# Fitting a minibinder to the thioesterase THEM4

How does a small protein grip a surface that mixes charge with grease? The site considered here, on a bacterial acyl-coenzyme A thioesterase THEM4, sets several acidic side chains and an arginine beside a pair of leucines, across strands, loops and helix. Any polar group that a binder covers loses water and needs a new partner, while the nonpolar parts call for a close fit.

The target sequence is: MANTTWESFSVTQPQQTSADCFVCGVENESGLRARFFELENGEVAARFTVPEIHNGYPGRAHGGVSGALLDEVIGRAIILLDPEVWGVTVEFTVRFRKPIPTVTLLTARGRVTENGGRRFTGAGELYLPDGVVAATATGIYIKLPLDRIVDTSDADRHSLLEAGWRRRSLPDDPREFRFPTPTNR

The 69-residue starting binder is: LEETFKIINSNGQPITLKIKLKDGKLTFTFVNEKGKKLIINRPLKDDSPEEIARITKLALRIMERFFAQ

Predicted complex (target, then binder):
Amino acid sequence: MANTTWESFSVTQPQQTSADCFVCGVENESGLRARFFELENGEVAARFTVPEIHNGYPGRAHGGVSGALLDEVIGRAIILLDPEVWGVTVEFTVRFRKPIPTVTLLTARGRVTENGGRRFTGAGELYLPDGVVAATATGIYIKLPLDRIVDTSDADRHSLLEAGWRRRSLPDDPREFRFPTPTNR
Amino acid sequence: LEETFKIINSNGQPITLKIKLKDGKLTFTFVNEKGKKLIINRPLKDDSPEEIARITKLALRIMERFFAQ
């Protein structure tokens, strides 16, 4: 892991933000305020910093933060394939490898690994600044059409729209992400 | 408009590609020999050749990643 080759991927566009979500809510002062970006290779990247108030120990984020971030980045991978669809978590598995620090800029990536009619499966990794994988995850998600809510309450659709779900570009947004290349593929 | 192609990905795998243009959206359906399917549905800004080429290049890059496993 210490001797990794890095590969860069260009950002094609930012993904939608929300107002109050613990993970992606830009107005949530107690959340992660994570930002998500579509990449040219068909993955989604995340960029975030864990506030100290979400520690498990001083300087070290609670392990649940890794799970929440990975769930979001993997679920969002469907938007790259179909921007009119939302992913809702059904099943999610995290493997923790190393603790992550608070107050440190971190990155993650997610992708769709299987794409069914009503469901998709995804996978992702969360990285320390030096490229070490801190956690991995897989998940199973149900697709919700953005322009139609057939089996979900209208309140869920209205809540998402009230949350300001839209793509936003900021001047300091990254134009590329670097990730380590797996050595045993 | 709808067309179907047979293509070979960068790993030499045959892929069936269906491209559909309807209501200002391009839909790409890629299927490999084992039946694994990738669907990409992207709106177009306009119907210019440049915009169609841009979306198609994105779709092909995603396809390469998806079937590389």

Every structure and every effect on binding described here is computed, and none is measured. The starting binder has no reliably predicted position on the target. Each mutant is made from the running best and compared with it, and all changes are in the binder.

## 1. L58Q

Q: What happens when L58Q puts a polar amide in place of a leucine in the binder's helix?

A: Predicted affinity is lower, and the starting binder remains the running best. Neither version settles into a dependable pose, so no particular contact explains the drop. Glutamine suits a helix but costs more to bury than leucine, which may matter here.

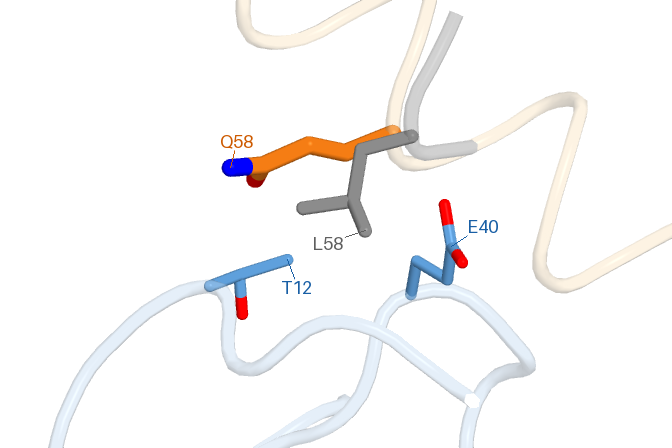
L58Q is shown near target Thr12 and Glu40, with the old side chain gray, the new one orange and target residues blue. Each close-up shows one of several predicted models, with close polar atoms joined by dashes; some don't hold up in repeat predictions, and the text doesn't count them.

## 2. I39M+N41L+R61H

Q: How does I39M+N41L+R61H fare, with two changes in the binder's fourth strand and one in its helix?

A: This mutant has lower predicted affinity and is set aside. Methionine is more flexible than isoleucine, leucine lacks asparagine's hydrogen-bonding amide, and histidine is shorter than arginine and usually uncharged. With the placement uncertain before and after, none of these differences can be singled out.

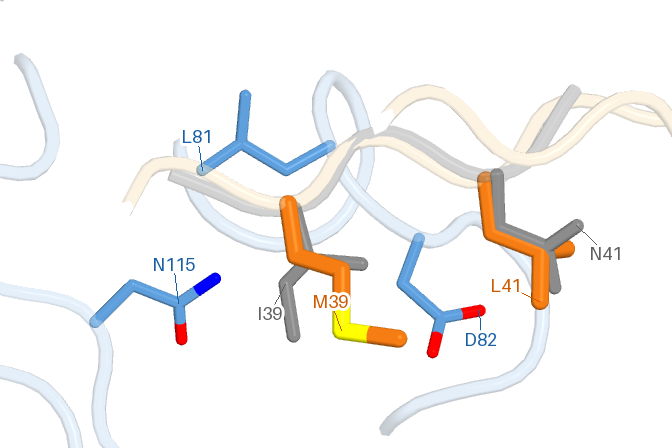
N41L and I39M are shown with target Leu81, Asp82 and Asn115.

## 3. K36V+K37M+R61E

Q: K36V+K37M+R61E makes two fourth-strand lysines nonpolar and reverses a charge on the helix. What follows?

A: The result is lower predicted affinity, so the changes are dropped. The binder becomes considerably more negative, which could be unwelcome near an acidic surface. That is only an inference from composition, since there is no trustworthy pose to inspect.

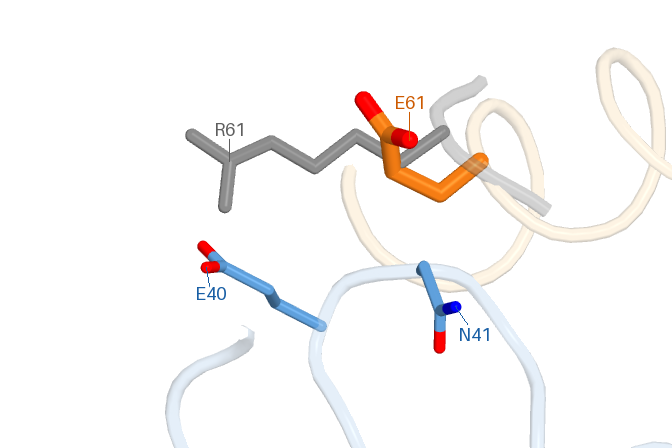
R61E is shown with target Glu40 and Asn41.

## 4. K37N

Q: What does K37N do, trading one fourth-strand lysine for a short, neutral amide?

A: Predicted affinity is about the same, and the running best stays. The binder still lacks a defined place on the target. Its charge at position 37 seems to matter little at this stage.

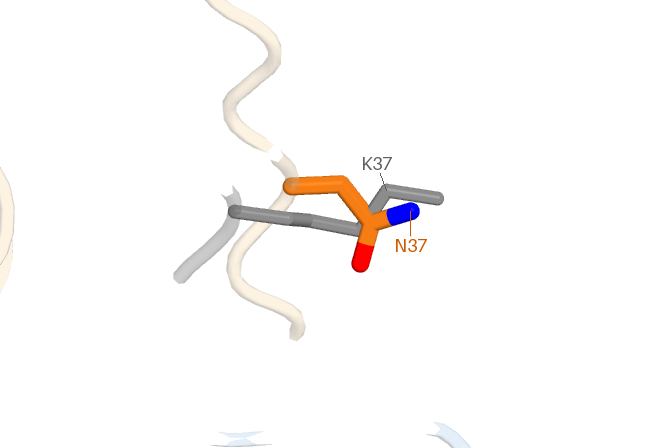
K37N is shown with no target residue close enough to draw.

## 5. I39L

Q: I39L swaps a fourth-strand isoleucine for its isomer. Does the position of the branch matter?

A: Predicted affinity hardly moves, and the change is not kept. Both side chains are nonpolar and equal in size, although isoleucine generally favors strands more. Neither gives a convincing pose, so there are no contacts to compare.

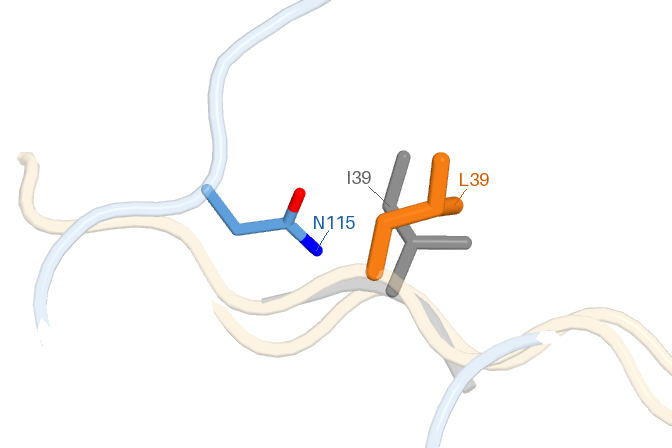
I39L is shown with target Asn115.

## 6. K25Q+I39T+N41G

Q: What comes of K25Q+I39T+N41G, which alters the binder's third and fourth strands?

A: Predicted affinity is lower than for the starting binder, which stays in place. The mutant loses a positive charge at 25, some nonpolar surface at 39 and the whole side chain at 41. Glycine often loosens a strand, but the binding position remains unresolved and the cause is unknown.

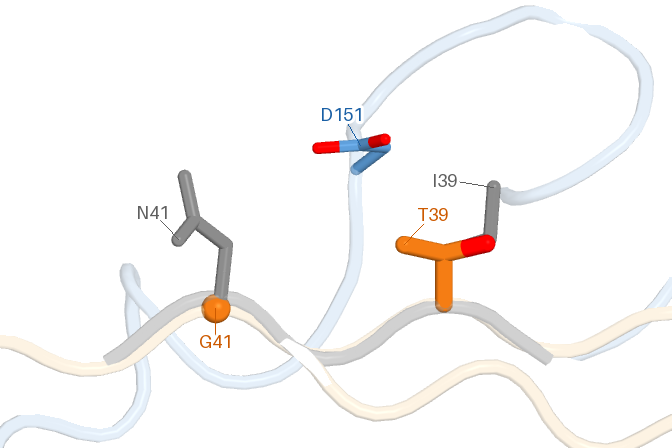
N41G and I39T are shown with target Asp151, the old binder laid onto the new pose.

## 7. R42E+R65K+F66L

Q: R42E+R65K+F66L reverses a fourth-strand charge and trims two side chains near the end of the helix. How does it compare?

A: Lower predicted affinity rules out carrying it forward. Position 65 stays positive and position 66 stays nonpolar, making the reversal at 42 the sharpest chemical difference. Without a reliable pose, however, contacts offer no explanation, and one change could be masking another.

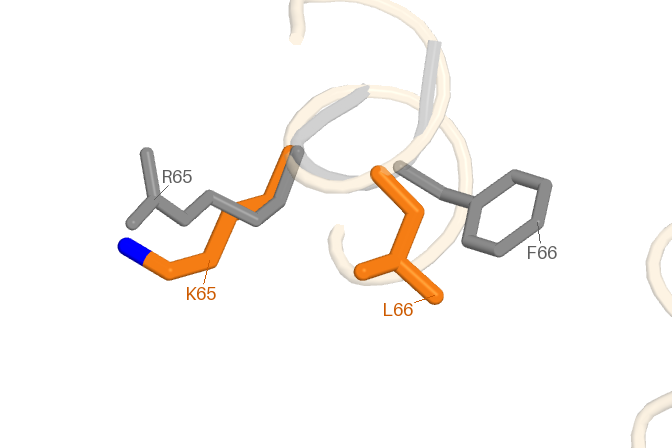
R65K and F66L are shown with the old binder laid onto the new pose and no target residue close enough to draw.

## 8. I39L+N41R+R42S

Q: What is the effect of I39L+N41R+R42S, which in part shifts an arginine one place along the fourth strand?

A: Predicted affinity comes out lower, and the running best is unchanged. I39L alone made little difference, so suspicion falls on the other two changes. Neighbors in a strand point to opposite faces, so moving an arginine preserves net charge while redirecting it. The docking is too uncertain to test that idea.

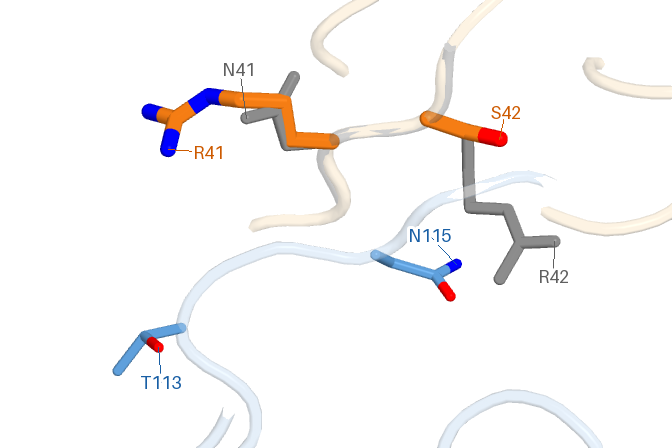
R42S and N41R are shown with target Thr113 and Asn115, the old binder laid onto the new pose.

## 9. R42Y

Q: What happens when R42Y places an aromatic ring on the fourth strand?

A: The mutant is discarded, as its predicted affinity is lower. Glutamate and serine at 42 also appeared in mutants that lost ground, but here the position is tested alone. Arginine's charge or flexible reach may be useful, although no dependable pose shows how.

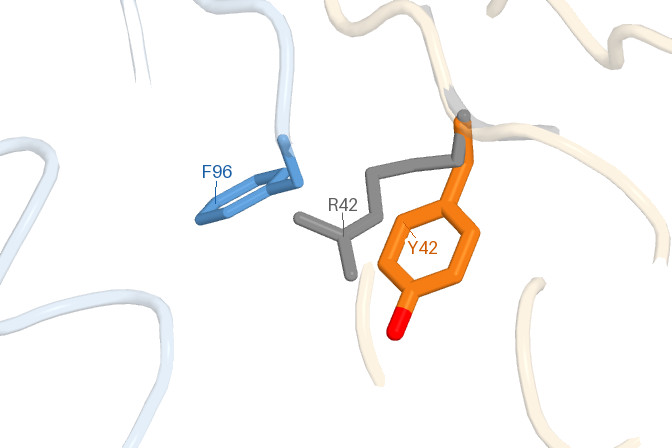
R42Y is shown with target Phe96, the old binder laid onto the new pose.

## 10. R61K

Q: R61K keeps a positive charge on the helix but carries it on a different group. What results?

A: Predicted affinity is essentially unchanged, and Arg61 stays. The earlier histidine and glutamate replacements, both in mutants that fared worse, gave up this charge. That fits a preference for a positive residue, but they came with other changes and the pose is still undetermined.

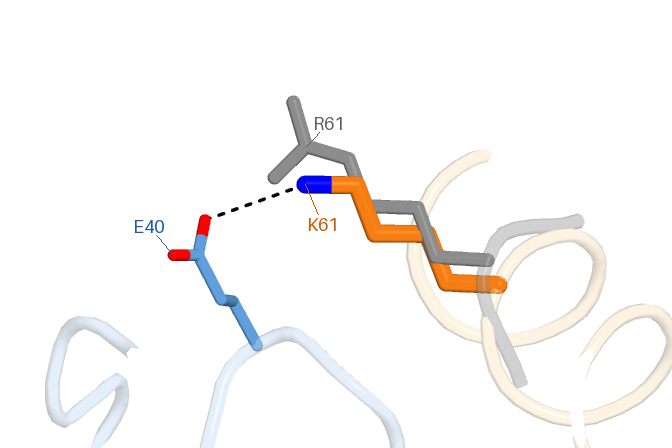
R61K is shown with target Glu40.

## 11. F66V

Q: What does F66V do, replacing a large ring near the end of the helix with a small, branched side chain?

A: Predicted affinity is far higher, and this mutant becomes the running best. A credible pose now appears, in which binder Val66 just grazes target Val112 and Thr113. Elsewhere, binder Lys25 forms a salt bridge with target Glu84, and binder Leu58 rests against target Leu80. Binder Arg42 hydrogen-bonds to the backbone of target Ile79 and lies against Pro83.

Valine's own contact seems too light to explain so large a gain. More plausibly, removing the ring lets the helix approach the target strand. Leucine at 66 brought no such gain in mutant 7, but it is larger than valine and came with two other changes.

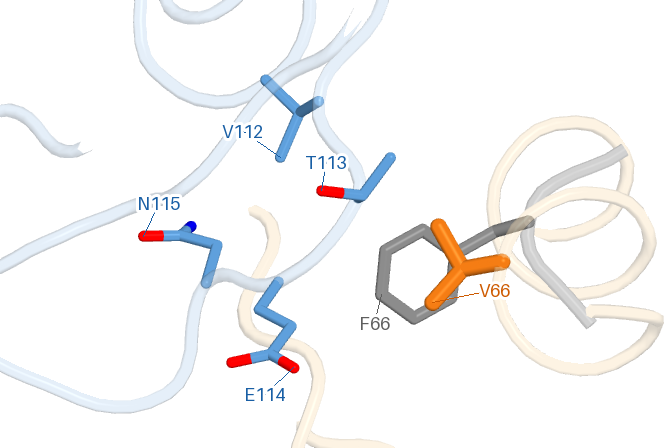
F66V is shown with target Val112, Thr113, Glu114 and Asn115.

## 12. K25R+T29D+I55Q

Q: K25R+T29D+I55Q changes two third-strand residues and one in the helix. How does it compare with the F66V binder?

A: Far higher predicted affinity makes it the running best, with all three changes carried forward. Where binder Lys25 paired with target Glu84, Arg25 reaches both Asp82 and Glu84. Arginine's broad guanidinium group is well suited to spanning neighboring carboxylates. Binder positions 29 and 55 make no steady target contact before or after.

The interface also shifts. Binder Lys36 now lies against target Glu114, and the backbone of binder Lys37 hydrogen-bonds with that of target Asn115. Binder Arg42 gives up its contacts with Ile79 and Pro83, and Leu58 eases away from Leu80. Arg25 offers the most direct explanation, but the three changes are never tested separately.

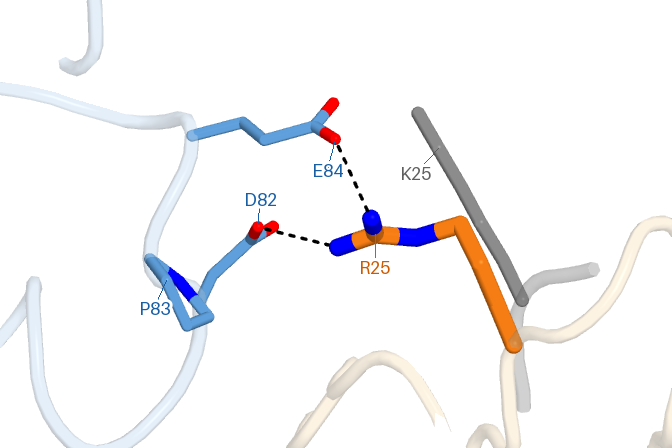
K25R is shown with target Asp82, Pro83 and Glu84.

## 13. I39E

Q: What happens when I39E puts a negative charge on the fourth strand?

A: Predicted affinity stays about level, so Ile39 is retained. Both isoleucine and glutamate hydrogen-bond through their backbone to target Asn115 and sit against Gly116. Glutamate adds packing against Asn115 and a salt bridge with target Lys143.

The cost of stripping water from those charges may cancel the benefit. Position 39 appears to work mainly through its backbone, consistent with the earlier indifference to leucine.

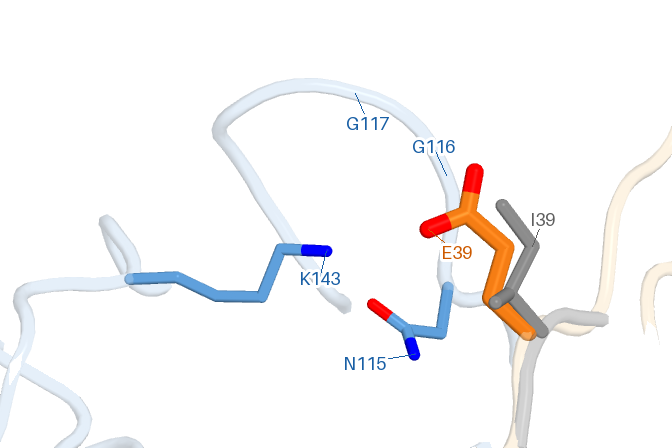
I39E is shown with target Asn115, Gly116, Gly117 and Lys143.

## 14. R25K+L58I+R65Y

Q: R25K+L58I+R65Y restores lysine on the third strand and alters two helix residues. What is the outcome?

A: Predicted affinity is far lower, and the running best stands. The mutant has no reliable pose. In the running best, binder Arg25 bridges target Asp82 and Glu84, while Leu58 only brushes Glu40, Gly42 and Leu80. Binder Arg65 hydrogen-bonds to the backbone of target Asn41 and Val112, and packs against Arg111 despite their like charges.

Tyrosine cannot reproduce arginine's spread of hydrogen-bond donors, and isoleucine branches closer to the helix backbone than leucine. Lys25 was compatible with a defined pose in mutant 11, so the helix changes are likelier causes of its loss, though none is isolated.

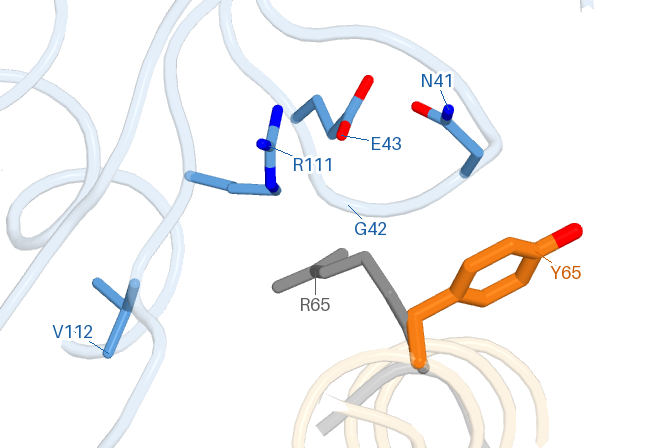
R65Y is shown with target Asn41, Gly42, Glu43, Arg111 and Val112, the mutant laid onto the earlier design's pose.

## 15. I40E+I62E+R65F

Q: How does I40E+I62E+R65F fare, with glutamates in the fourth strand and helix and a ring at position 65?

A: This mutant's predicted affinity is far lower, and it is not kept. The defined pose disappears. In the running best, binder Ile40 packs against target Leu81 and binder Ile62 against Gly42. Glutamates there would probably press charge against surfaces that cannot compensate for it, with acidic target residues nearby.

Phenylalanine also cannot make Arg65's side-chain hydrogen bonds to the target backbone. Both mutants with a ring at 65 lose their pose, which suggests a role for arginine, but each carries other plausible causes.

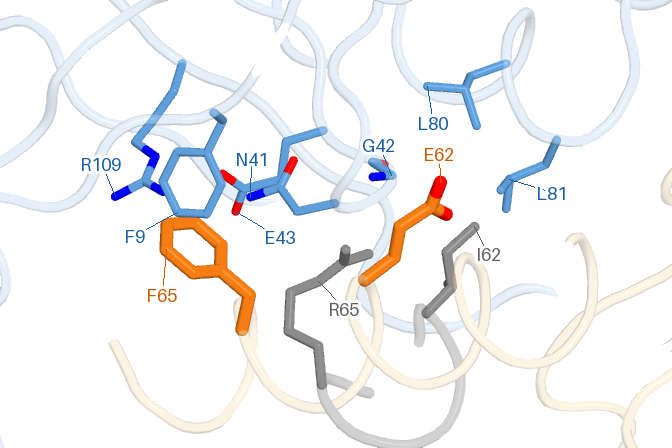
R65F and I62E are shown with target Phe9, Asn41, Gly42, Glu43, Leu80, Leu81 and Arg109, the mutant laid onto the earlier design's pose.

## What this target wants from a binder

The overall best is mutant 12, which carries K25R+T29D+I55Q+F66V relative to the start. Its predicted affinity is far higher than the starting binder's, and its interface is modelled with confidence.

The final sequence is: LEETFKIINSNGQPITLKIKLKDGRLTFDFVNEKGKKLIINRPLKDDSPEEIARQTKLALRIMERVFAQ

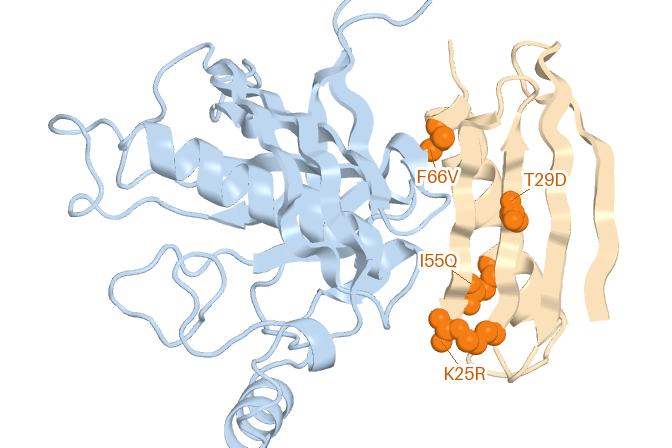
The whole final complex is shown with the target pale blue, the binder pale orange and side chains that differ from the start as orange spheres.

The predictions favor a binder whose fourth strand engages the target's backbone. Binder Lys36 hydrogen-bonds to the main chain of target Thr113, and Arg42 to that of Leu80. Binder Lys37 and Ile39 pair backbone to backbone with target Asn115, as binder Asn41 does with Leu81. Position 39 tolerates quite different side chains.

They also favor long, positive side chains facing the acidic patches: binder Arg25 at target Asp82 and Glu84, and binder Arg61 at target Glu40. Binder Arg65 supplies hydrogen-bond donors to the backbone of target Asn41 and Val112.

Nonpolar packing completes the modelled interface, with binder Ile40 on target Leu81, Pro43 on Pro83, Ile62 on Gly42 and Val66 on Thr113. A small side chain at 66 is the best-supported single improvement.

The predictions argue against phenylalanine at 66 and, in the starting binder, against glutamine at 58 or tyrosine at 42. Rings at 65 and acidic residues at 40 and 62 also look best avoided, although that evidence comes only from combined changes.